# Antibody replacements against a Vibrio YqcC-like protein

The target is a YqcC-like domain-containing protein from Vibrio: MNTVQISTHIENLKRALQQQALWESTPPSSQALSSDQPFAYDTLEPHQWLQWVFIVRIEALILAGQPLPTGFELSPYFEEVWKDDESKAKVLAAVSAIDKAFSSC

The starting antibody Fv, with each chain numbered sequentially: VH: QVQLQQSGPRLVRPSQTLSLTCAISGDSISSKAVRWSWIRQSPSRGLEWLGRTYYRSSWQNDYAVSVKSRITVNPDTSRNQFTLQLNSVTPEDTALYYCARSDLGNIFPYFQYWGQGTLVTVSS VL: QSALTQPASVSGSPGQSITISCTGTSSDVERYGYFSWYQQHPDKAPKVLLYDNSERASGVSSRFSGSKSGNTASLTISGLQAEDQADYHCSSQTSSGYWVFGGGTKLTVL

Modelled complex:
Amino acid sequence: MNTVQISTHIENLKRALQQQALWESTPPSSQALSSDQPFAYDTLEPHQWLQWVFIVRIEALILAGQPLPTGFELSPYFEEVWKDDESKAKVLAAVSAIDKAFSSC
Amino acid sequence: QVQLQQSGPRLVRPSQTLSLTCAISGDSISSKAVRWSWIRQSPSRGLEWLGRTYYRSSWQNDYAVSVKSRITVNPDTSRNQFTLQLNSVTPEDTALYYCARSDLGNIFPYFQYWGQGTLVTVSS
Amino acid sequence: QSALTQPASVSGSPGQSITISCTGTSSDVERYGYFSWYQQHPDKAPKVLLYDNSERASGVSSRFSGSKSGNTASLTISGLQAEDQADYHCSSQTSSGYWVFGGGTKLTVL
């Protein structure tokens, strides 16, 4: 798995979230971030999970030089929750690119 | 609450097909956030993951190499359940069988929900 | 044949701390490096204790902790109690995304 390539995809996801007005300045509560449900769907909006859970975790692994995961897949969930929502199109494209990059490892 | 309830025969003769069912309540088998697995346990080999089914544009399956030629895991969306079929069983397939759910949103997934277990004996 | 090696048994006295190891092969487990741990009481299904090497599952006592060094994961149980007597299984994914489990460790509380 190419860490430089993954970092580029993470930066593209951040940019897509910002471009579609989904990037937040204030984090969710610690209780909301501690959900044990898939994608924290009981406590977080889908874009919040990307920003405050996924991006935070992947960047921490990259910074620490630790192995990147291969046991997750984002597109099935995000394509479903944002189906027919064109205001999420750039974020969905970035999510798809991340899935492809992680699956080639 | 998510619950996985297993059913199926407990005695299977050699060369026959082992067939078990896992019924899901409190969740949907069609959830795009999870994957559904079968895992077995024997004294000699401990816990052994057998395979899974999940939905991604269409129903997908991944099977452990050790059973790939004999295993089928099928979803049943109308009954909200999934099944295990293991063909051509031998006494080495005697084990306690579990169904379990893993979570795609946990970046390093694990099995949070397990069925109650079904002991299947393969014997003449 | 398991890619994950655990001691067959460990024992401890009430109030003590014990550690159970789980060591992977250098070819597969070193690459993934992320472990989960399951507790299994007799005649019951496994119950997840830890994931992501050190994260406790919901409702799990802080007496259970985990760490990883190289290709060896460790589960530590502090303040050992009688109900901790159980089998403990480590698990990880292979490079192909398939699951492997350790052989299990029987903990006896004396």

All structures and binding outcomes here come from prediction, and none has been measured.

## Round 1: heavy-chain Lys32Gln

Bearing heavy-chain Lys32Gln, the binder is predicted to bind with about the same strength as the starting design. In CDR-H1, the lysine lies against target Pro76 and Glu80 and forms a salt bridge with the latter. Glutamine keeps the packing and offers a hydrogen bond instead, so the charge appears dispensable. The starting design remains the current lead.

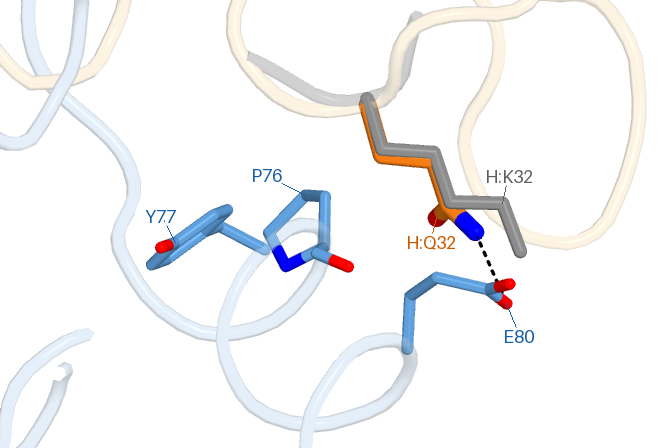
Heavy-chain Lys32Gln, with the old side chain in gray, the new one in orange, and target Pro76, Tyr77 and Glu80 in blue. The close-ups each come from a single predicted structure, whose polar contacts are dashed; the description keeps to bonds found in a majority of the models.

## Round 2: light-chain Arg31Val

Swapping in light-chain Arg31Val is expected to leave an about equally good binder. This CDR-L1 arginine only grazes target Pro67, and valine makes no lasting contact, so there seems little to lose or gain. The lead keeps arginine.

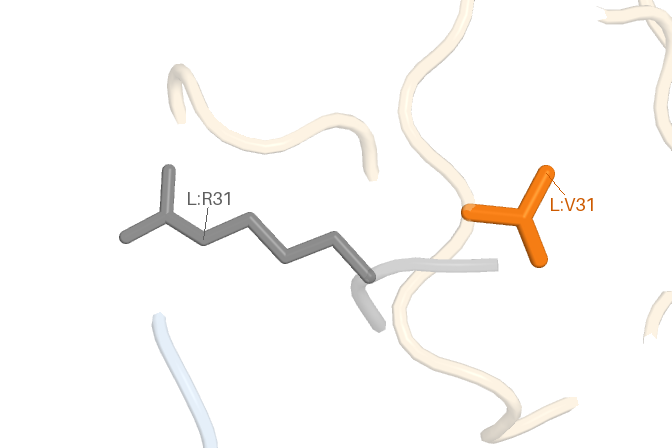
Light-chain Arg31Val, with the old binder laid onto the new pose and no target residue near enough to draw.

## Round 3: heavy-chain Arg101Lys

The binder bearing heavy-chain Arg101Lys is predicted to engage the target far less tightly than the current lead does. The CDR-H3 arginine merely brushes target Pro38, yet with lysine the antibody cannot be placed reliably on the target. The charge is conserved, and so faint a contact does not explain the result. The replacement is dropped.

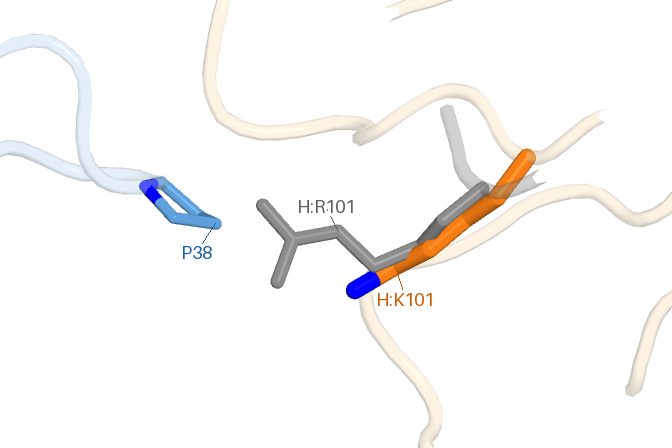
Heavy-chain Arg101Lys beside target Pro38.

## Round 4: heavy-chain Arg35Leu

Bearing heavy-chain Arg35Leu, the binder is computed to bind much less strongly. The arginine, in CDR-H1, forms a salt bridge with target Glu73, whereas the leucine variant yields no dependable binding arrangement. A short, nonpolar side chain cannot pair with a carboxylate, which plausibly contributes to the loss. Arginine stays.

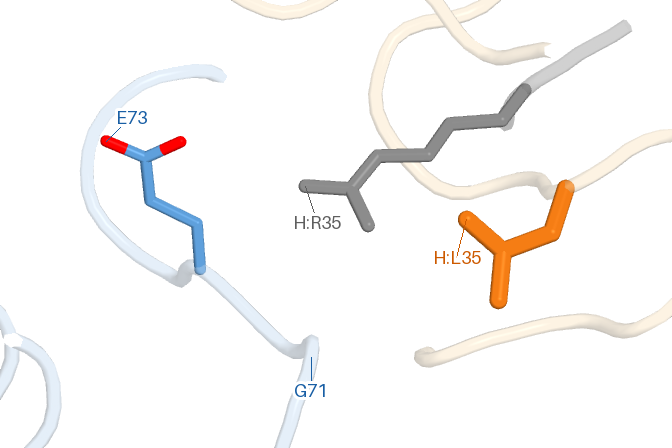
Heavy-chain Arg35Leu with target Gly71 and Glu73.

## Round 5: heavy-chain Ala33Ile

Swapping in heavy-chain Ala33Ile is predicted to give a much stronger binder. Alanine at this CDR-H1 position touches target Pro38 and Phe39. Isoleucine keeps both and reaches target Pro76 and Tyr77, probably filling nonpolar space between a loop and a helix.

The surroundings adjust too. Heavy-chain Arg35 gains a hydrogen bond to the backbone of target Gly71, heavy-chain Leu104 meets target Glu73, and light-chain Ser58 meets target Asp36, while heavy-chain Lys32 and Pro109 lose their packing. This design becomes the current lead.

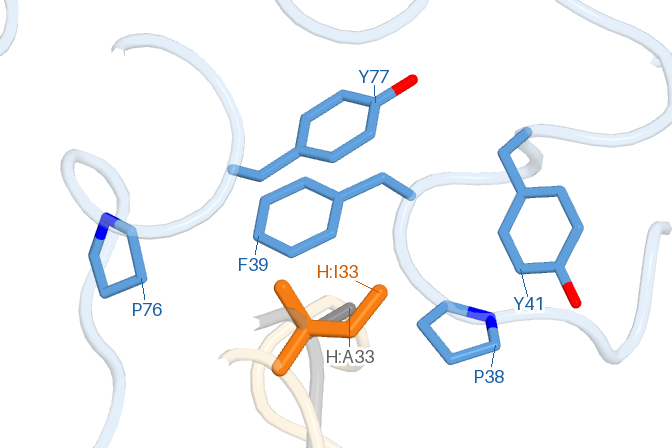
Heavy-chain Ala33Ile among target Pro38, Phe39, Tyr41, Pro76 and Tyr77.

## Round 6: heavy-chain Arg101Asp

The binder bearing heavy-chain Arg101Asp is modelled as engaging the target about as tightly as the current lead does. Arginine's glancing contact with target Pro38 disappears, and aspartate finds no stable partner on the target. Since charge reversal is tolerated, this lead apparently needs no positive charge here. The lysine result, obtained in the starting design, remains unexplained. The lead is unchanged.

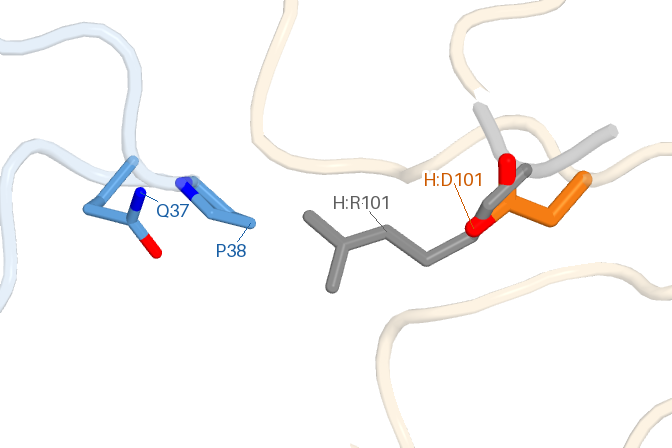
Heavy-chain Arg101Asp with target Gln37 and Pro38.

## Round 7: heavy-chain Ile107Val and light-chain Tyr34His

Bearing heavy-chain Ile107Val and light-chain Tyr34His, the binder has essentially unchanged predicted affinity. In CDR-H3, the shorter valine retains target Trp49 and Pro69 but gives up Phe54 and Arg57. In CDR-L1, histidine loses target Leu61 but preserves tyrosine's packing and backbone hydrogen bond at target Pro67.

A new hydrogen bond from the backbone of light-chain Thr94 to target Thr70 may offset some of the losses. Neither replacement is carried forward.

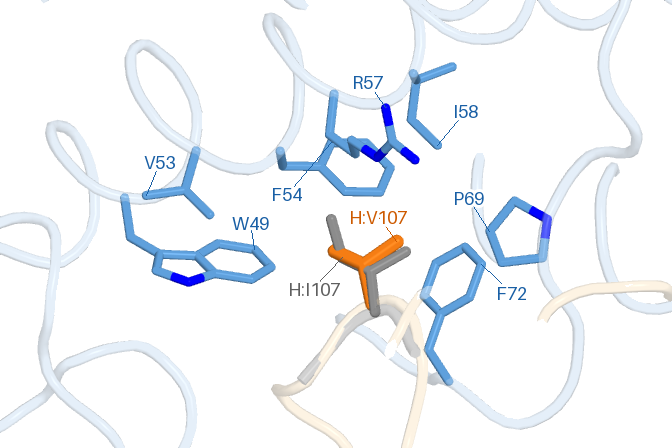
Heavy-chain Ile107Val amid target residues including Trp49, Phe54, Arg57 and Pro69.

## Round 8: light-chain Gly33Asp

Swapping in light-chain Gly33Asp is expected to make the antibody a stronger binder. Glycine at this CDR-L1 position has no persistent contact, while aspartate rests against target Pro67. No salt bridge appears, so added surface or a less flexible loop may be responsible. Among other shifts, heavy-chain Pro109 regains target Gly71 and heavy-chain Phe108 leaves target Leu61. The replacement joins heavy-chain Ala33Ile in the current lead.

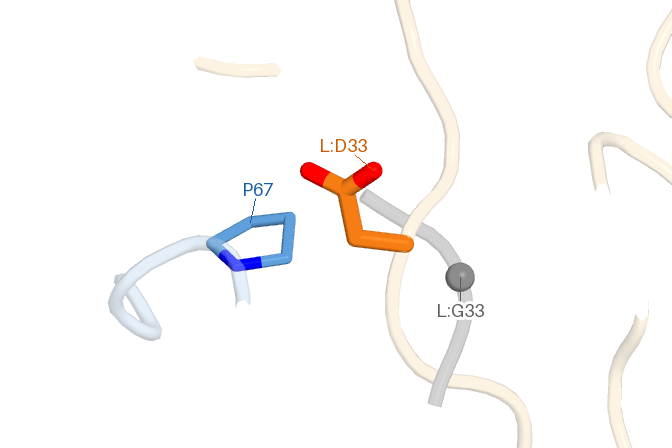
Light-chain Gly33Asp beside target Pro67.

## Round 9: light-chain Trp99Phe

The binder bearing light-chain Trp99Phe is predicted to engage the target less tightly than the current lead does. Neither residue at this CDR-L3 position touches the target consistently. However, heavy-chain Ile107 loses target Trp49, heavy-chain Pro109 loses target Gly71, and heavy-chain Phe108 trades target Arg57 for Leu61. The larger ring may support CDR-H3 from behind, and the lead keeps it.

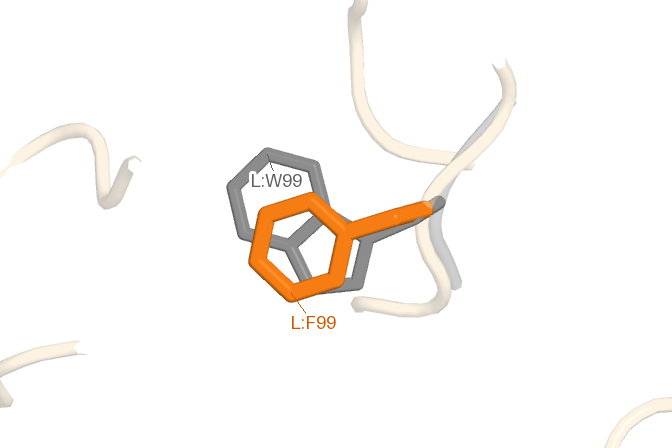
Light-chain Trp99Phe, with no target residue close enough to show.

## Round 10: heavy-chain Lys32His and Arg56Leu

Bearing heavy-chain Lys32His and Arg56Leu, the binder is computed to bind far less strongly. Histidine lies against target Pro76 and Glu80 without lysine's salt bridge to Glu80. In CDR-H2, leucine keeps target Pro76 but loses arginine's packing and salt bridge with target Glu73.

Glutamine was tolerated at heavy-chain position 32, which casts suspicion on Arg56Leu, but neither replacement is tested alone. Both are discarded.

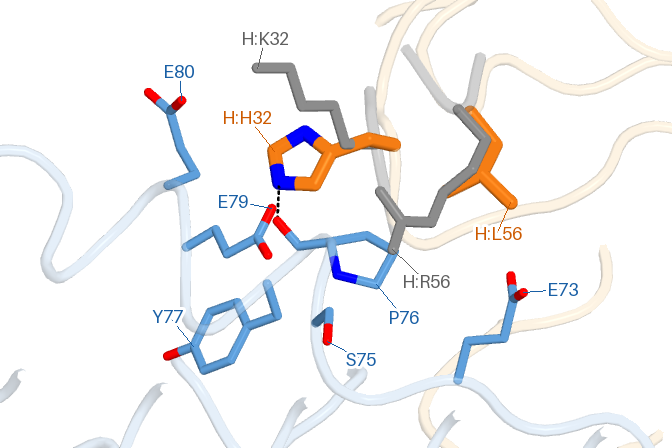
Heavy-chain Lys32His and Arg56Leu near target residues including Glu73, Pro76 and Glu80.

## Round 11: heavy-chain Ile33Met and Asn106Pro

Swapping in heavy-chain Ile33Met and Asn106Pro is predicted to leave a much weaker binder. Methionine touches target Pro38, Phe39, Tyr41 and Tyr77, just as isoleucine does in the lead. In CDR-H3, proline loses asparagine's faint contact with target Phe72, and nearby heavy-chain Ile107 and Pro109 let go of target Trp49 and Gly71, respectively.

Proline may distort the loop, or flexible methionine may fit less snugly; the effects cannot be separated. Neither is kept.

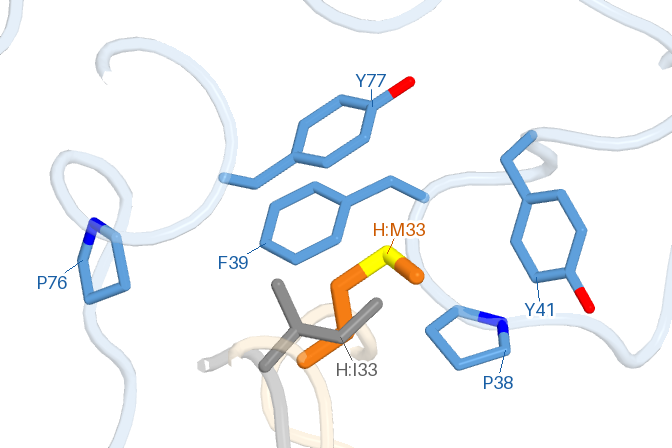
Heavy-chain Ile33Met among target Pro38, Phe39, Tyr41, Pro76 and Tyr77.

## Round 12: heavy-chain Gly105Ile

The binder bearing heavy-chain Gly105Ile is expected to engage the target far less tightly than the current lead does. This CDR-H3 glycine skims target Pro38, Phe39 and Trp49. Isoleucine presses against Phe39, but heavy-chain Leu104 loses target Glu73 and Pro76, and heavy-chain Pro109 loses target Gly71. The added bulk seems to push the loop out of position, and glycine stays.

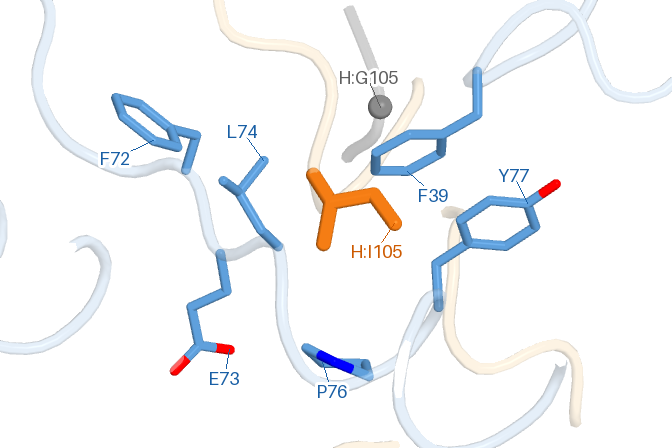
Heavy-chain Gly105Ile, with the old binder laid onto the new pose, near target residues including Phe39, Glu73 and Pro76.

## Round 13: heavy-chain Ile107Leu and light-chain Asp33Lys

Bearing heavy-chain Ile107Leu and light-chain Asp33Lys, the binder is predicted to bind less strongly. Leucine keeps target Phe54, Arg57, Pro69 and Phe72 but misses Trp49. Lysine touches target Pro67 as aspartate did, though with the opposite charge. The altered branching, the charge reversal or both could be responsible, and the pair is set aside.

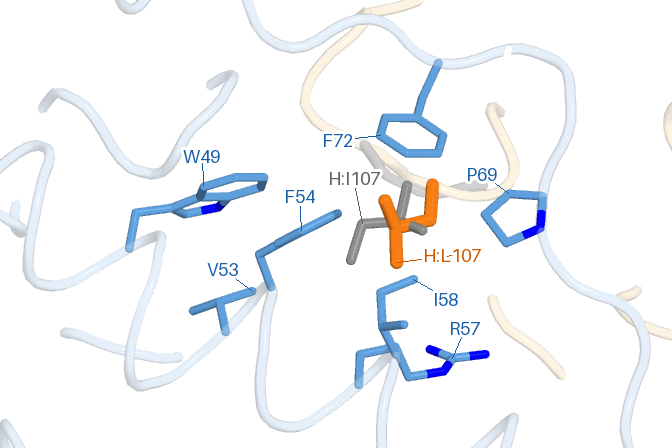
Heavy-chain Ile107Leu amid target residues including Trp49, Phe54, Arg57, Pro69 and Phe72.

## Round 14: heavy-chain Gln112Arg

Swapping in heavy-chain Gln112Arg is computed to leave an about equally good binder. The CDR-H3 glutamine only just reaches target Asp36, whereas arginine adds packing, a salt bridge and a hydrogen bond to its backbone. The cost of stripping water from charges and ordering a long side chain may cancel these gains. The lead retains glutamine.

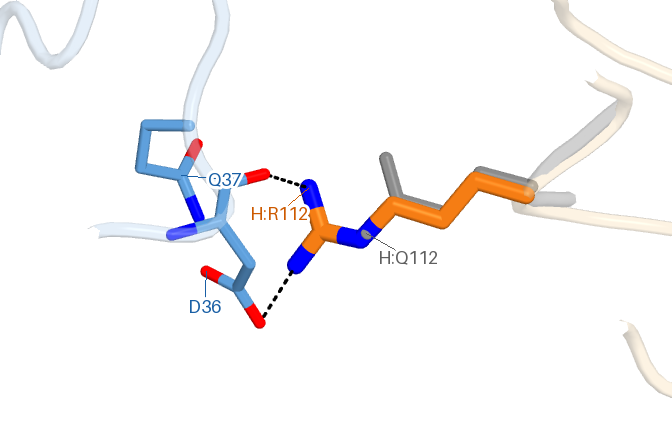
Heavy-chain Gln112Arg with target Asp36 and Gln37.

## Round 15: heavy-chain Gly105Asp

The binder bearing heavy-chain Gly105Asp is predicted to engage the target less tightly than the current lead does. Aspartate turns glycine's light contacts with target Pro38, Phe39 and Trp49 into packing, and hydrogen-bonds to the Phe39 backbone. Heavy-chain Leu104 also gains a backbone hydrogen bond with target Glu73.

However, heavy-chain Ile107 loses target Trp49 and Phe54, and heavy-chain Phe108 loses target Arg57. As with isoleucine, a side chain here seems to gain contacts at its neighbours' expense. Glycine is retained.

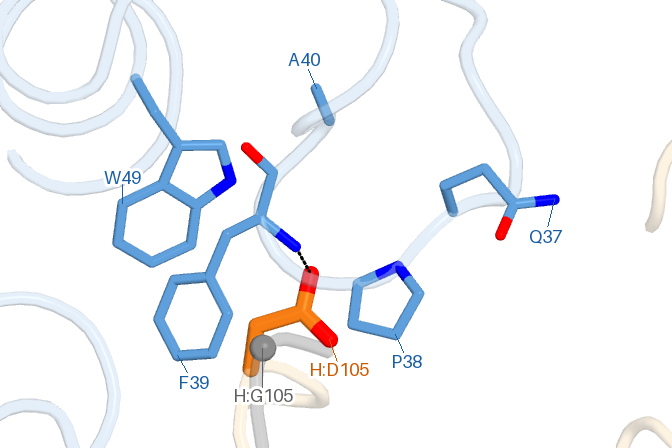
Heavy-chain Gly105Asp with target Gln37, Pro38, Phe39, Ala40 and Trp49.

## Round 16: light-chain Tyr34Glu

Bearing light-chain Tyr34Glu, the binder is expected to bind less strongly. Tyrosine lies against target Pro67 and hydrogen-bonds to its backbone, while glutamate holds no regular contact. Histidine preserved both interactions in round 7, suggesting that the site suits a ring able to donate a hydrogen bond. Tyrosine stays.

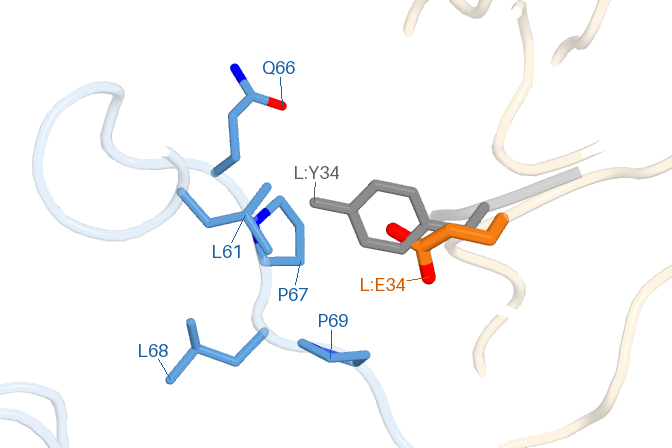
Light-chain Tyr34Glu with target Leu61, Gln66, Pro67, Leu68 and Pro69.

## Round 17: heavy-chain Leu104Ile and light-chain Gln93Leu

Swapping in heavy-chain Leu104Ile and light-chain Gln93Leu is predicted to give a stronger binder. In CDR-H3, isoleucine keeps target Glu73 and Pro76 and exchanges Phe39 for Phe72. Backbone-to-backbone hydrogen bonds appear between this isoleucine and target Glu73, and between heavy-chain Gly105 and target Phe39. In CDR-L3, glutamine grazes target Gly71, and leucine only brushes Thr70 and Gly71.

Better seating of CDR-H3 is a plausible explanation, although neither replacement can be credited alone. Both enter the current lead.

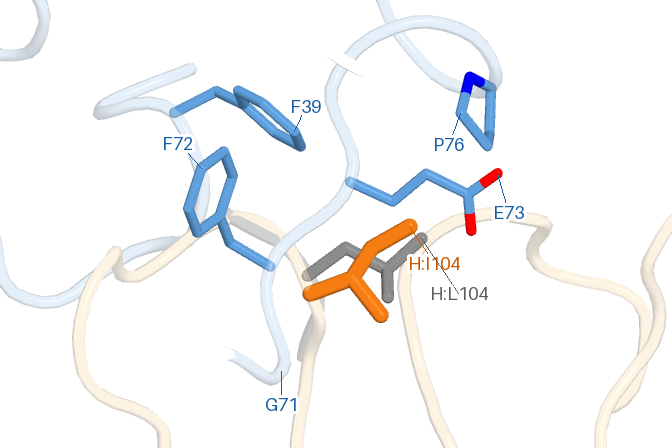
Heavy-chain Leu104Ile with target Phe39, Gly71, Phe72, Glu73 and Pro76.

## The overall best design

The best design carries heavy-chain Ala33Ile and Leu104Ile with light-chain Gly33Asp and Gln93Leu. It is predicted to bind far more strongly than the starting antibody, and its interface is modelled with confidence.

Its sequence: VH: QVQLQQSGPRLVRPSQTLSLTCAISGDSISSKIVRWSWIRQSPSRGLEWLGRTYYRSSWQNDYAVSVKSRITVNPDTSRNQFTLQLNSVTPEDTALYYCARSDIGNIFPYFQYWGQGTLVTVSS VL: QSALTQPASVSGSPGQSITISCTGTSSDVERYDYFSWYQQHPDKAPKVLLYDNSERASGVSSRFSGSKSGNTASLTISGLQAEDQADYHCSSLTSSGYWVFGGGTKLTVL

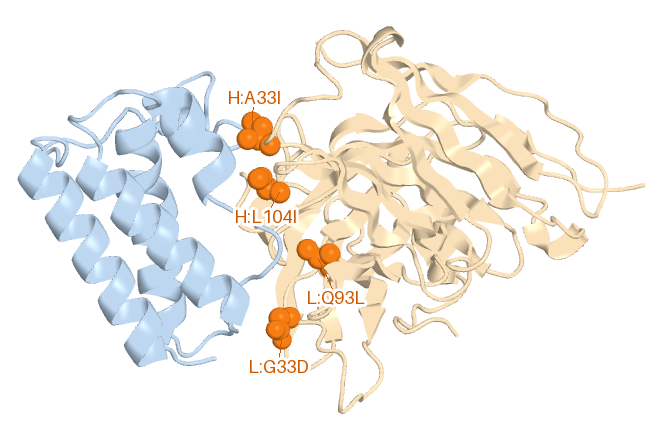
The whole final complex, with the target in pale blue, the binder in pale orange and the side chains that differ from the start as orange spheres.

## What this target wants from a binder

The predictions favor a closely fitted nonpolar centre. Isoleucine suits heavy-chain position 33, against target Pro38, Phe39, Tyr41 and Tyr77. In CDR-H3, the favored design uses branched nonpolar side chains at position 104, against target Phe72, Glu73 and Pro76, and at position 107, against target Trp49, Phe54, Arg57 and Pro69. Heavy-chain Phe108 adds aromatic packing, and heavy-chain Gly105 appears to let the backbones approach each other.

On the light chain, the predictions favor aspartate over glycine at position 33 and a hydrogen-bonding ring at position 34, both facing target Pro67. Salt bridges link heavy-chain Arg56 to target Glu73, heavy-chain Lys32 to target Glu80, and light-chain Asp52 to target Arg57, although glutamine can stand in for the lysine in the starting design and Asp52 is never varied.

The predictions argue against added bulk at heavy-chain position 105, glutamate at light-chain position 34, and removing the charges at heavy-chain positions 32 and 56 together. They also disfavor the pairings of heavy-chain Ile33Met with Asn106Pro and of heavy-chain Ile107Leu with light-chain Asp33Lys. Finally, heavy-chain Arg35Leu, heavy-chain Arg101Lys and light-chain Trp99Phe all lower predicted binding, so even positions outside the final design's main contacts deserve care.